# Nanobody mutations at a helix and strand surface of an antibiotic biosynthesis monooxygenase

The nanobody covered a surface of an antibiotic biosynthesis monooxygenase from Hyphomicrobiales where helices, rich in aromatic and aliphatic side chains, lie beside strands offering backbone hydrogen bonds and charged groups. All structures and binding outcomes here were predicted by computation, and none was measured in an assay.

Target sequence: MTARRDGYAVIVTFAVEPAYREAFRHAILGNASASRTLEPGCSVFDVCESEDGSEVFLYEIYDSEAAFREHLATDHFRRFDALVAPWVVDKRVKTYHRLVKD

Starting nanobody: DVQLVESGGGVVQPGGSLRLSCVASGYAISLYSMGWYRQAPGKEREKVAHIMTDGTTFYADSAKGRFTISRDESKNTVYLQMNSLRPEDTAAYYCRADLNILLPSYWGQGTLVTVSS

Structure prediction before any mutation:
Amino acid sequence: MTARRDGYAVIVTFAVEPAYREAFRHAILGNASASRTLEPGCSVFDVCESEDGSEVFLYEIYDSEAAFREHLATDHFRRFDALVAPWVVDKRVKTYHRLVKD
Amino acid sequence: DVQLVESGGGVVQPGGSLRLSCVASGYAISLYSMGWYRQAPGKEREKVAHIMTDGTTFYADSAKGRFTISRDESKNTVYLQMNSLRPEDTAAYYCRADLNILLPSYWGQGTLVTVSS
């Protein structure tokens, strides 16, 4: 019994400027919906937030790193990125190969 | 393989000026959103200034009117001109580059600014 790599996970945490937390919530939920709807290579895009909304956590699964790079090139991502980048105080991004059971 | 090297820090008296430089290699800075952050001892790292790929700038309230972020694409360099320095500006200053919000940031190693008499 072995495991294989099947999927490319992108984990992101954002610290968001207080004045823009509600706007960020709406924008990221729209981007998450567009990603799941318009990108066949995006299978998971979960958006979570801390109790006071100061931190936003993303769990994204793509078919491959190439599919993630395609996400970065989409119109909906590029517009989202340009809109929210000034509102982000800090971020952490980590990527993983998702393991699945054979 | 973006590398960022800061320079220009030092010791200055209150009211003085310093110009920090951040030289990037491996990528053209025109493709990146560039920022300056600082961290004083015992404090969290905070954004000081930021310049977007389209040239739009943003400043922390503590920096407005005193600090100016700029870039020179021919030298692949981002600057922070700091005027009217105060003791509370004492910190390690870091350059940061972001291609977008979903990719990891690139950070320099920092340059120390000390404002004291």
């Amino acid at each position: 019994m072995t495991a294989r790599r099947d999927g490319y996970a992108v984990i992101v945490t954002f610290a968001v400027e207080p004045a823009y937390r509600e706007a960020f919530r709406h924008a990221i939920l729209g981007n998450a919906s567009a990603s799941r709807t318009l990108e066949p290579g995006c299978s998971v895009f979960d958006v979570c937030e801390s109790e006071d909304g100061s931190e936003v956590f993303l769990y994204e699964i793509y078919d491959s790193e190439a599919a993630f790079r395609e996400h970065l090139a989409t119109d909906h991502f590029r517009r989202f990125d340009a809109l929210v980048a000034p509102w982000v105080v800090d971020k952490r991004v980590k990527t993983y190969h998702r393991l699945v059971k054979d | 393989d973006v590398q960022l090297v800061e320079s220009g820090g030092g010791v200055v008296q209150p009211g003085g000026s310093l110009r920090l430089s951040c030289v990037a290699s491996g990528y053209a800075i025109s493709l990146y959103s560039m920022g300056w952050y600082r961290q004083a001892p015992g404090k969290e790292r905070e954004k000081v200034a930021h310049i977007m790929t389209d040239g739009t700038t943003f400043y922390a309230d503590s920096a407005k009117g005193r600090f100016t972020i700029s870039r020179d694409e021919s030298k692949n360099t981002v600057y922070l001109q700091m005027n009217s320095l105060r003791p509370e500006d004492t910190a390690a200053y870091y350059c940061r580059a972001d291609l977008n919000i979903l990719l990891p940031s690139y950070w320099g190693q920092g340059t120390l600014v000390t404002v004291s008499s």

Residues are numbered sequentially along each chain, without an antibody numbering scheme. All mutations were in the nanobody, and each mutant was compared with its parent, the best design up to that point.

At the start, CDR3 residues I101, L102 and L103 lay against the target's hydrophobic patch, while R96 and D98 formed salt bridges with target D90 and K91. CDR2 residues M52 and F58 covered target A85 and P86, and framework residues Y37 and K47 hydrogen-bonded to the target backbone.

## 1. I29V+I101V

The modelled interface was essentially unchanged, so the starting design remained the parent. Position 29 in CDR1 made no lasting contact with either side chain. In CDR3, V101 retained isoleucine's packing against target F14, F77, F80 and A85 and its backbone hydrogen bond to D81, while trading packing on D81 for V84. The site appeared to tolerate a slightly smaller branched hydrophobe.

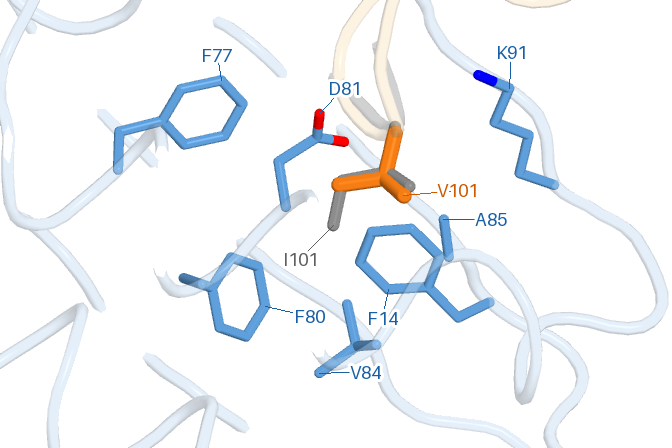
I101V near target F14, F77, F80, D81, V84 and A85, with the old side chain gray, the new one orange and target residues blue. The close-ups each come from a single predicted structure, whose polar contacts are dashed; the description keeps to bonds found in a majority of the models.

## 2. T53K+L99K

This pair improved the modelled interface and became the parent. Neither T53 in CDR2 nor L99 in CDR3 had engaged the target steadily. K53 now grazed target D81, while K99 still made no persistent contact. Positive charge near that aspartate may have helped, but the two lysines were not tested separately.

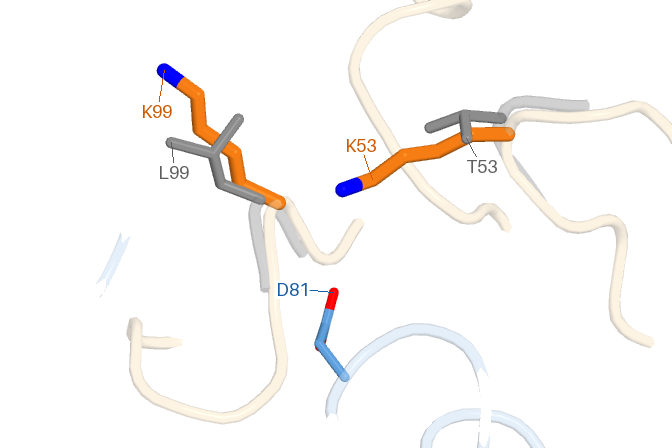
T53K and L99K with target D81.

## 3. N100D+I101V

The modelled interface deteriorated, and the mutant was dropped. Like the asparagine, D100 in CDR3 rested on target F77 and bonded to K91 through its backbone, while V101 behaved as before. Because valine had been tolerated in the earlier parent, aspartate was the likelier cause, perhaps through placing negative charge beside an aromatic ring and near target D81.

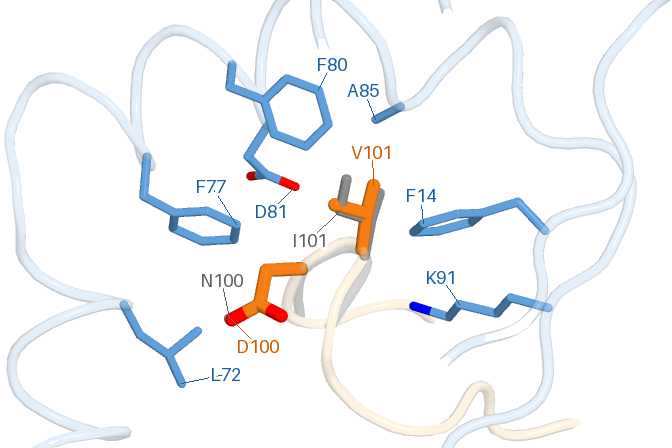
N100D and I101V among target F14, F77, F80, D81 and K91.

## 4. L102F+S105D

With these CDR3 mutations the modelled interface deteriorated sharply, and the parent was kept. L102 had nestled against target V12, F68, L72 and F77. F102 lost V12 but also reached F14, F45, L58, E60, H71 and F80, and D105 turned serine's glancing contact with target K91 into a salt bridge. The added contacts did not explain the loss, although the ring may have crowded the pocket.

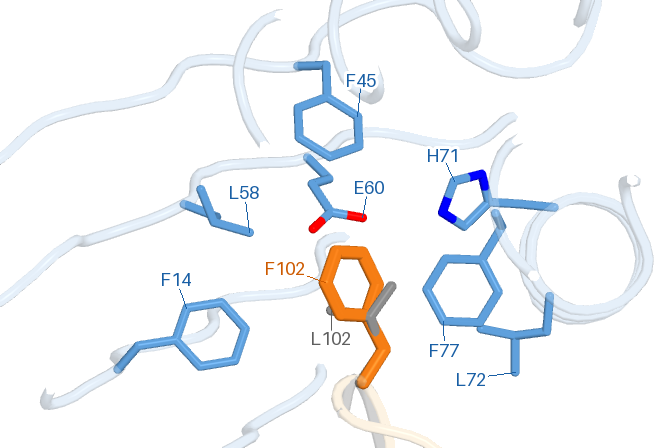
L102F beside target F14, F45, L58, E60, H71, L72 and F77.

## 5. D98M+N100R

A large deterioration of the modelled interface ruled out this mutant, which could not be placed reliably on the target. In the parent's CDR3, D98 had paired with target K91 and N100 had lain against F77. Methionine could not form that salt bridge, and arginine added positive charge near target R78 and K91. Either might have contributed.

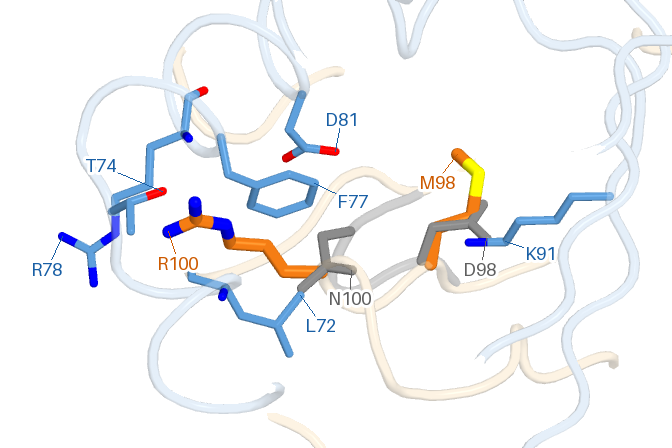
D98M and N100R laid onto the parent's pose, with target F77, R78, D81 and K91.

## 6. S33A+M52S

The modelled interface improved, and both mutations were carried forward. Position 33 in CDR1 stayed clear of the target. In CDR2, M52 had packed against target P86, which the smaller serine only brushed, and nanobody H50 gained contact with A85 and P86. Removing bulk may have let the histidine settle against this helix, although a contribution from A33 could not be excluded.

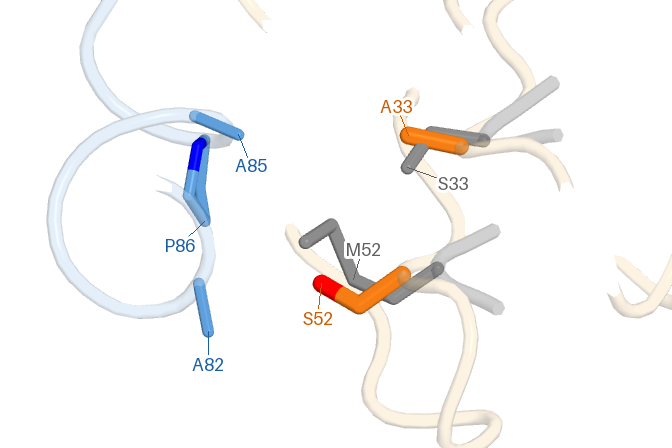
S33A and M52S with target A82, A85 and P86.

## 7. L102M+L103I

Despite their conservative chemistry, these CDR3 mutations made the modelled interface deteriorate and were discarded. M102 kept leucine's contacts with target F68, L72 and F77 and added V12 and L58, while nanobody P104 gained target V93. I103 preserved the backbone bond to target K91 but lost leucine's packing on F68 and L72. That loss was a plausible cause, suggesting that side-chain shape mattered as well as hydrophobicity.

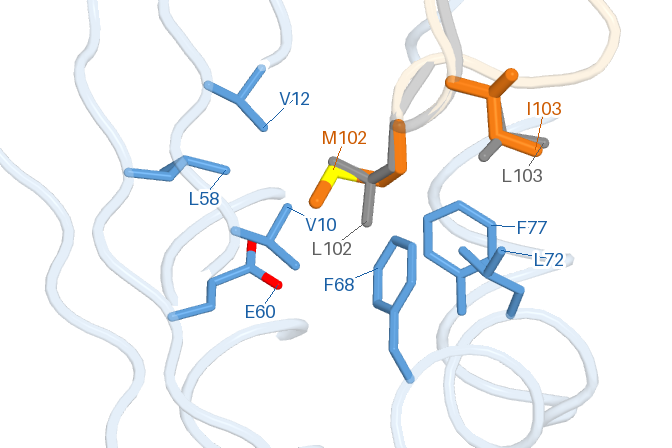
L102M and L103I near target V12, L58, F68, L72 and F77.

## 8. N100Y+L103S

The modelled interface deteriorated relative to the parent, which was retained. Y100 extended from target F77 to L72 and D81 and hydrogen-bonded to R78. Both mutated CDR3 positions kept their backbone bonds to target K91, and nanobody I101 added another. However, the short, polar S103 no longer covered target F68 and L72, a loss that may have outweighed these gains.

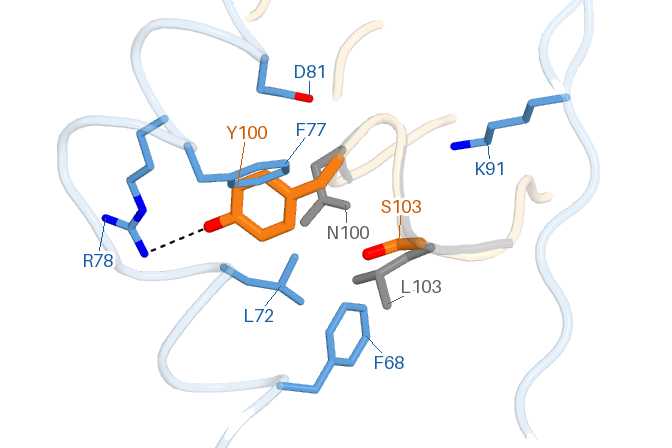
N100Y and L103S with target F68, L72, F77, R78, D81 and K91.

## 9. D98Q+N100L

This mutant left the modelled interface about level and was not adopted. Q98 replaced the salt bridge to target K91 with a hydrogen bond, and nanobody S105 and the I101 backbone also bonded to that lysine. L100 kept its backbone bond and spread from target F77 onto R78 and D81. The salt bridge thus seemed dispensable here, possibly because these contacts compensated.

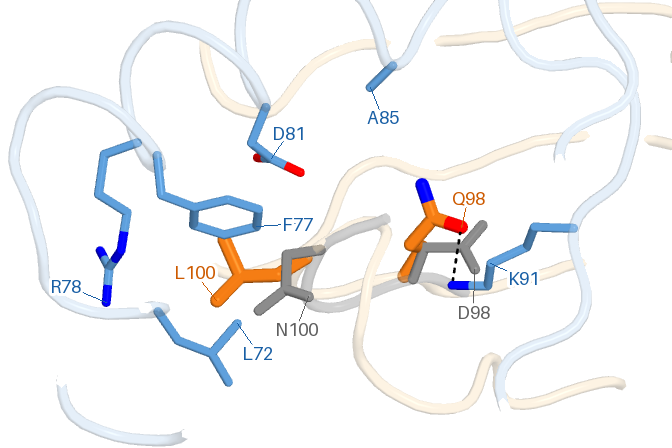
D98Q and N100L near target F77, R78, D81 and K91.

## 10. K99S+N100P

The modelled interface deteriorated severely, leaving the parent in place, and no dependable binding pose emerged. In the parent's CDR3, K99 had lightly touched target D81, and N100 had contacted F77 and bonded to K91 through its backbone. Serine removed a charge, while proline lacks an amide hydrogen and restricts the backbone, so it may have distorted the loop.

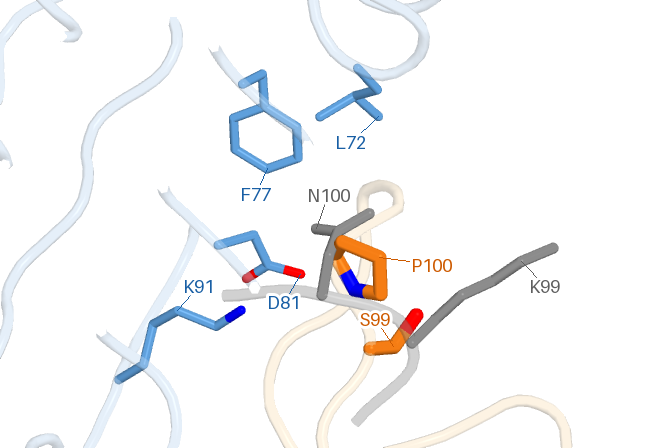
K99S and N100P with target L72, F77, D81 and K91.

## 11. F58W+N100G

Here the modelled interface deteriorated markedly, and neither mutation was kept. W58 in CDR2 maintained phenylalanine's contact with target P86 and also reached E17. G100 retained the backbone bond to target K91 but had no side chain to lay against F77. That lost packing, a more flexible CDR3 or the bulkier tryptophan could each have been responsible.

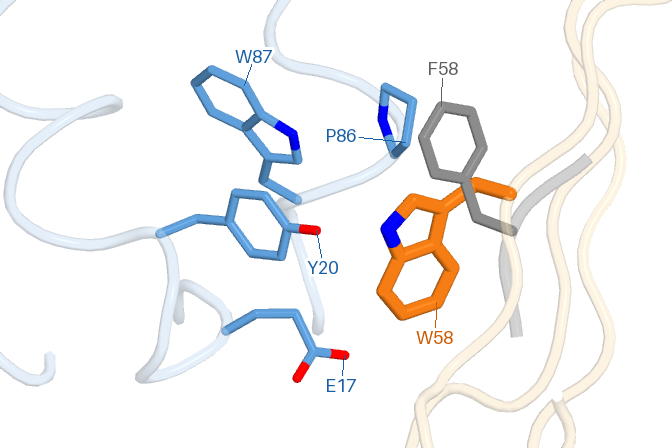
F58W beside target E17, Y20, P86 and W87.

## 12. N100I+L102K

The mutant was rejected after a steep deterioration of the modelled interface. In CDR3, I100 reproduced asparagine's contacts. K102 kept leucine's packing partners and added a salt bridge with target E60 and a hydrogen bond to H71. Elsewhere, nanobody K47 lost its bond to the target V88 backbone, and H50 lost target A85. Burying a charge among hydrophobic residues may have cost more than the salt bridge returned, although isoleucine's effect was not isolated.

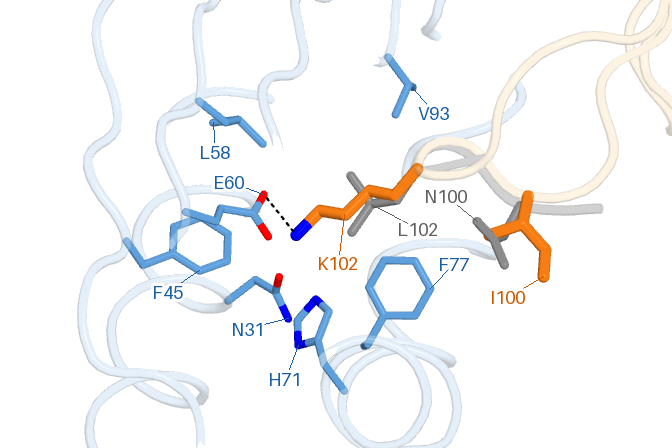
N100I and L102K with target F45, L58, E60, H71 and F77.

## 13. Y32L+R96V

These mutations improved the modelled interface, giving a new parent. Position 32 in CDR1 made no steady contact before or after. R96, at the base of CDR3, had by now only skimmed target V88, V89 and D90, and valine withdrew from them. Nanobody Y37 gained packing on target V89, P104 reached V93, and the I101 backbone bonded to K91. Removing a long, poorly engaged side chain may have allowed a closer fit along the strand, though L32 may also have contributed.

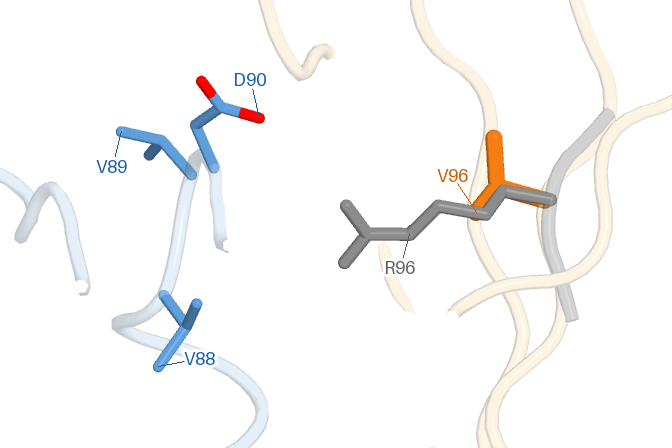
R96V with target V88, V89 and D90.

## 14. H50D+I101M

The modelled interface deteriorated greatly, with no credible pose, and the parent stood. H50 in CDR2 had covered target A85 and P86, while I101 in CDR3 had packed against F14, F77, F80, D81 and A85. Aspartate presumably suited the nonpolar helix surface poorly, and flexible methionine may have fitted less well than a branched residue. Their effects could not be separated.

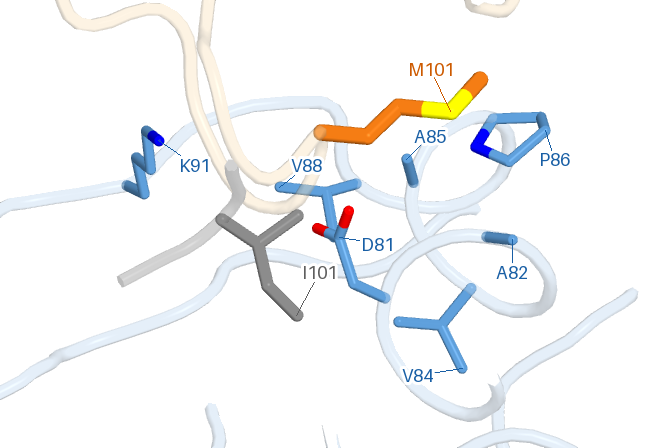
I101M laid onto the parent's pose, near target D81, V84, A85, P86 and K91.

## 15. L102Y+P104F

This CDR3 pair caused a large deterioration of the modelled interface and was set aside. Y102 reached beyond leucine's partners to target V12, F14, L58 and H71 and hydrogen-bonded to E60. However, F104 lost proline's contact with target V93, and nanobody L103 lost target F68. The larger ring at 102 or the removal of proline's constraint may have displaced the neighbouring residues.

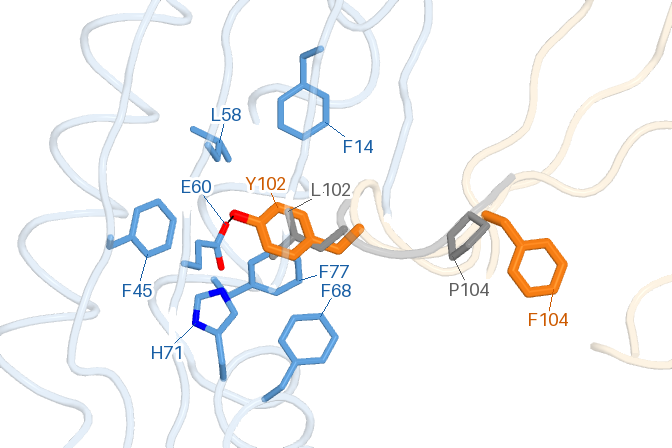
L102Y and P104F among target F14, L58, E60, F68, H71 and F77.

## 16. D98Y+L103R

The modelled interface deteriorated heavily, and the parent was again retained. No trustworthy pose was found, so new contacts could not be assigned. In CDR3, tyrosine removed the charge that had paired with target K91, and arginine put a charged group where leucine had covered F68 and L72. Both were plausible liabilities.

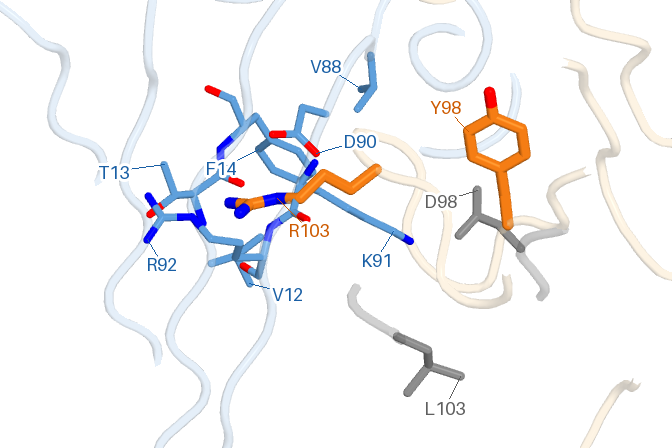
D98Y and L103R laid onto the parent's pose, with target V12, F14, D90, K91 and R92.

## The best design and what the target favors

The best design was mutant 13, which carried Y32L+S33A+M52S+T53K+R96V+L99K. Its modelled interface was greatly improved over the start and was predicted with confidence.

Final nanobody: DVQLVESGGGVVQPGGSLRLSCVASGYAISLLAMGWYRQAPGKEREKVAHISKDGTTFYADSAKGRFTISRDESKNTVYLQMNSLRPEDTAAYYCVADKNILLPSYWGQGTLVTVSS

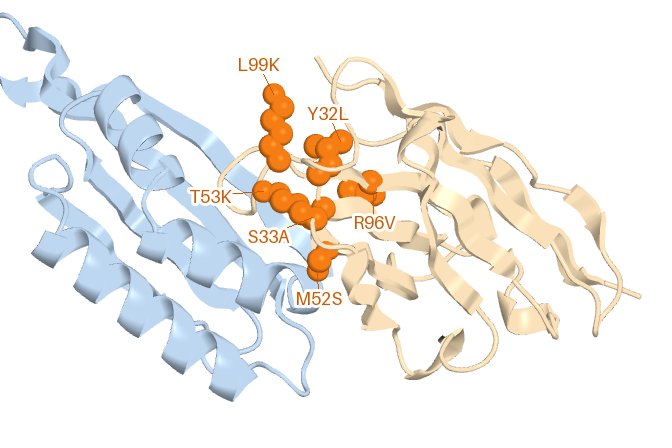
The final complex, with the target pale blue, the nanobody pale orange and side chains that differ from the start as orange spheres.

The predictions favored preserving the CDR3 core: a branched hydrophobe at 101 against target F14, F77 and F80, leucines at 102 and 103 against F68 and L72, and proline at 104 against V93. They also favored a neutral asparagine or leucine at 100 and a hydrogen-bonding partner for target K91 at 98, preferably aspartate when paired with N100. Backbone bonds from nanobody positions 100, 101 and 103 to that lysine completed the core.

The predicted gains came from its periphery, with smaller side chains at 52 and 96 and lysines at 53 and 99, each introduced as part of a pair. In the final model, nanobody H50 and F58 covered target P86, Y37 and K47 held the target backbone around V88 and V89, and K53 and framework R45 formed salt bridges with target D81 and D90, respectively.

The predictions disfavored mutants with aromatic or charged residues at 102, charge, proline or glycine at 100, aspartate at 50, or any tested replacement of L103, although each carried a second mutation. Extra contacts alone were a poor guide, and the models favored keeping the aliphatic core's fit while adjusting size and charge around it.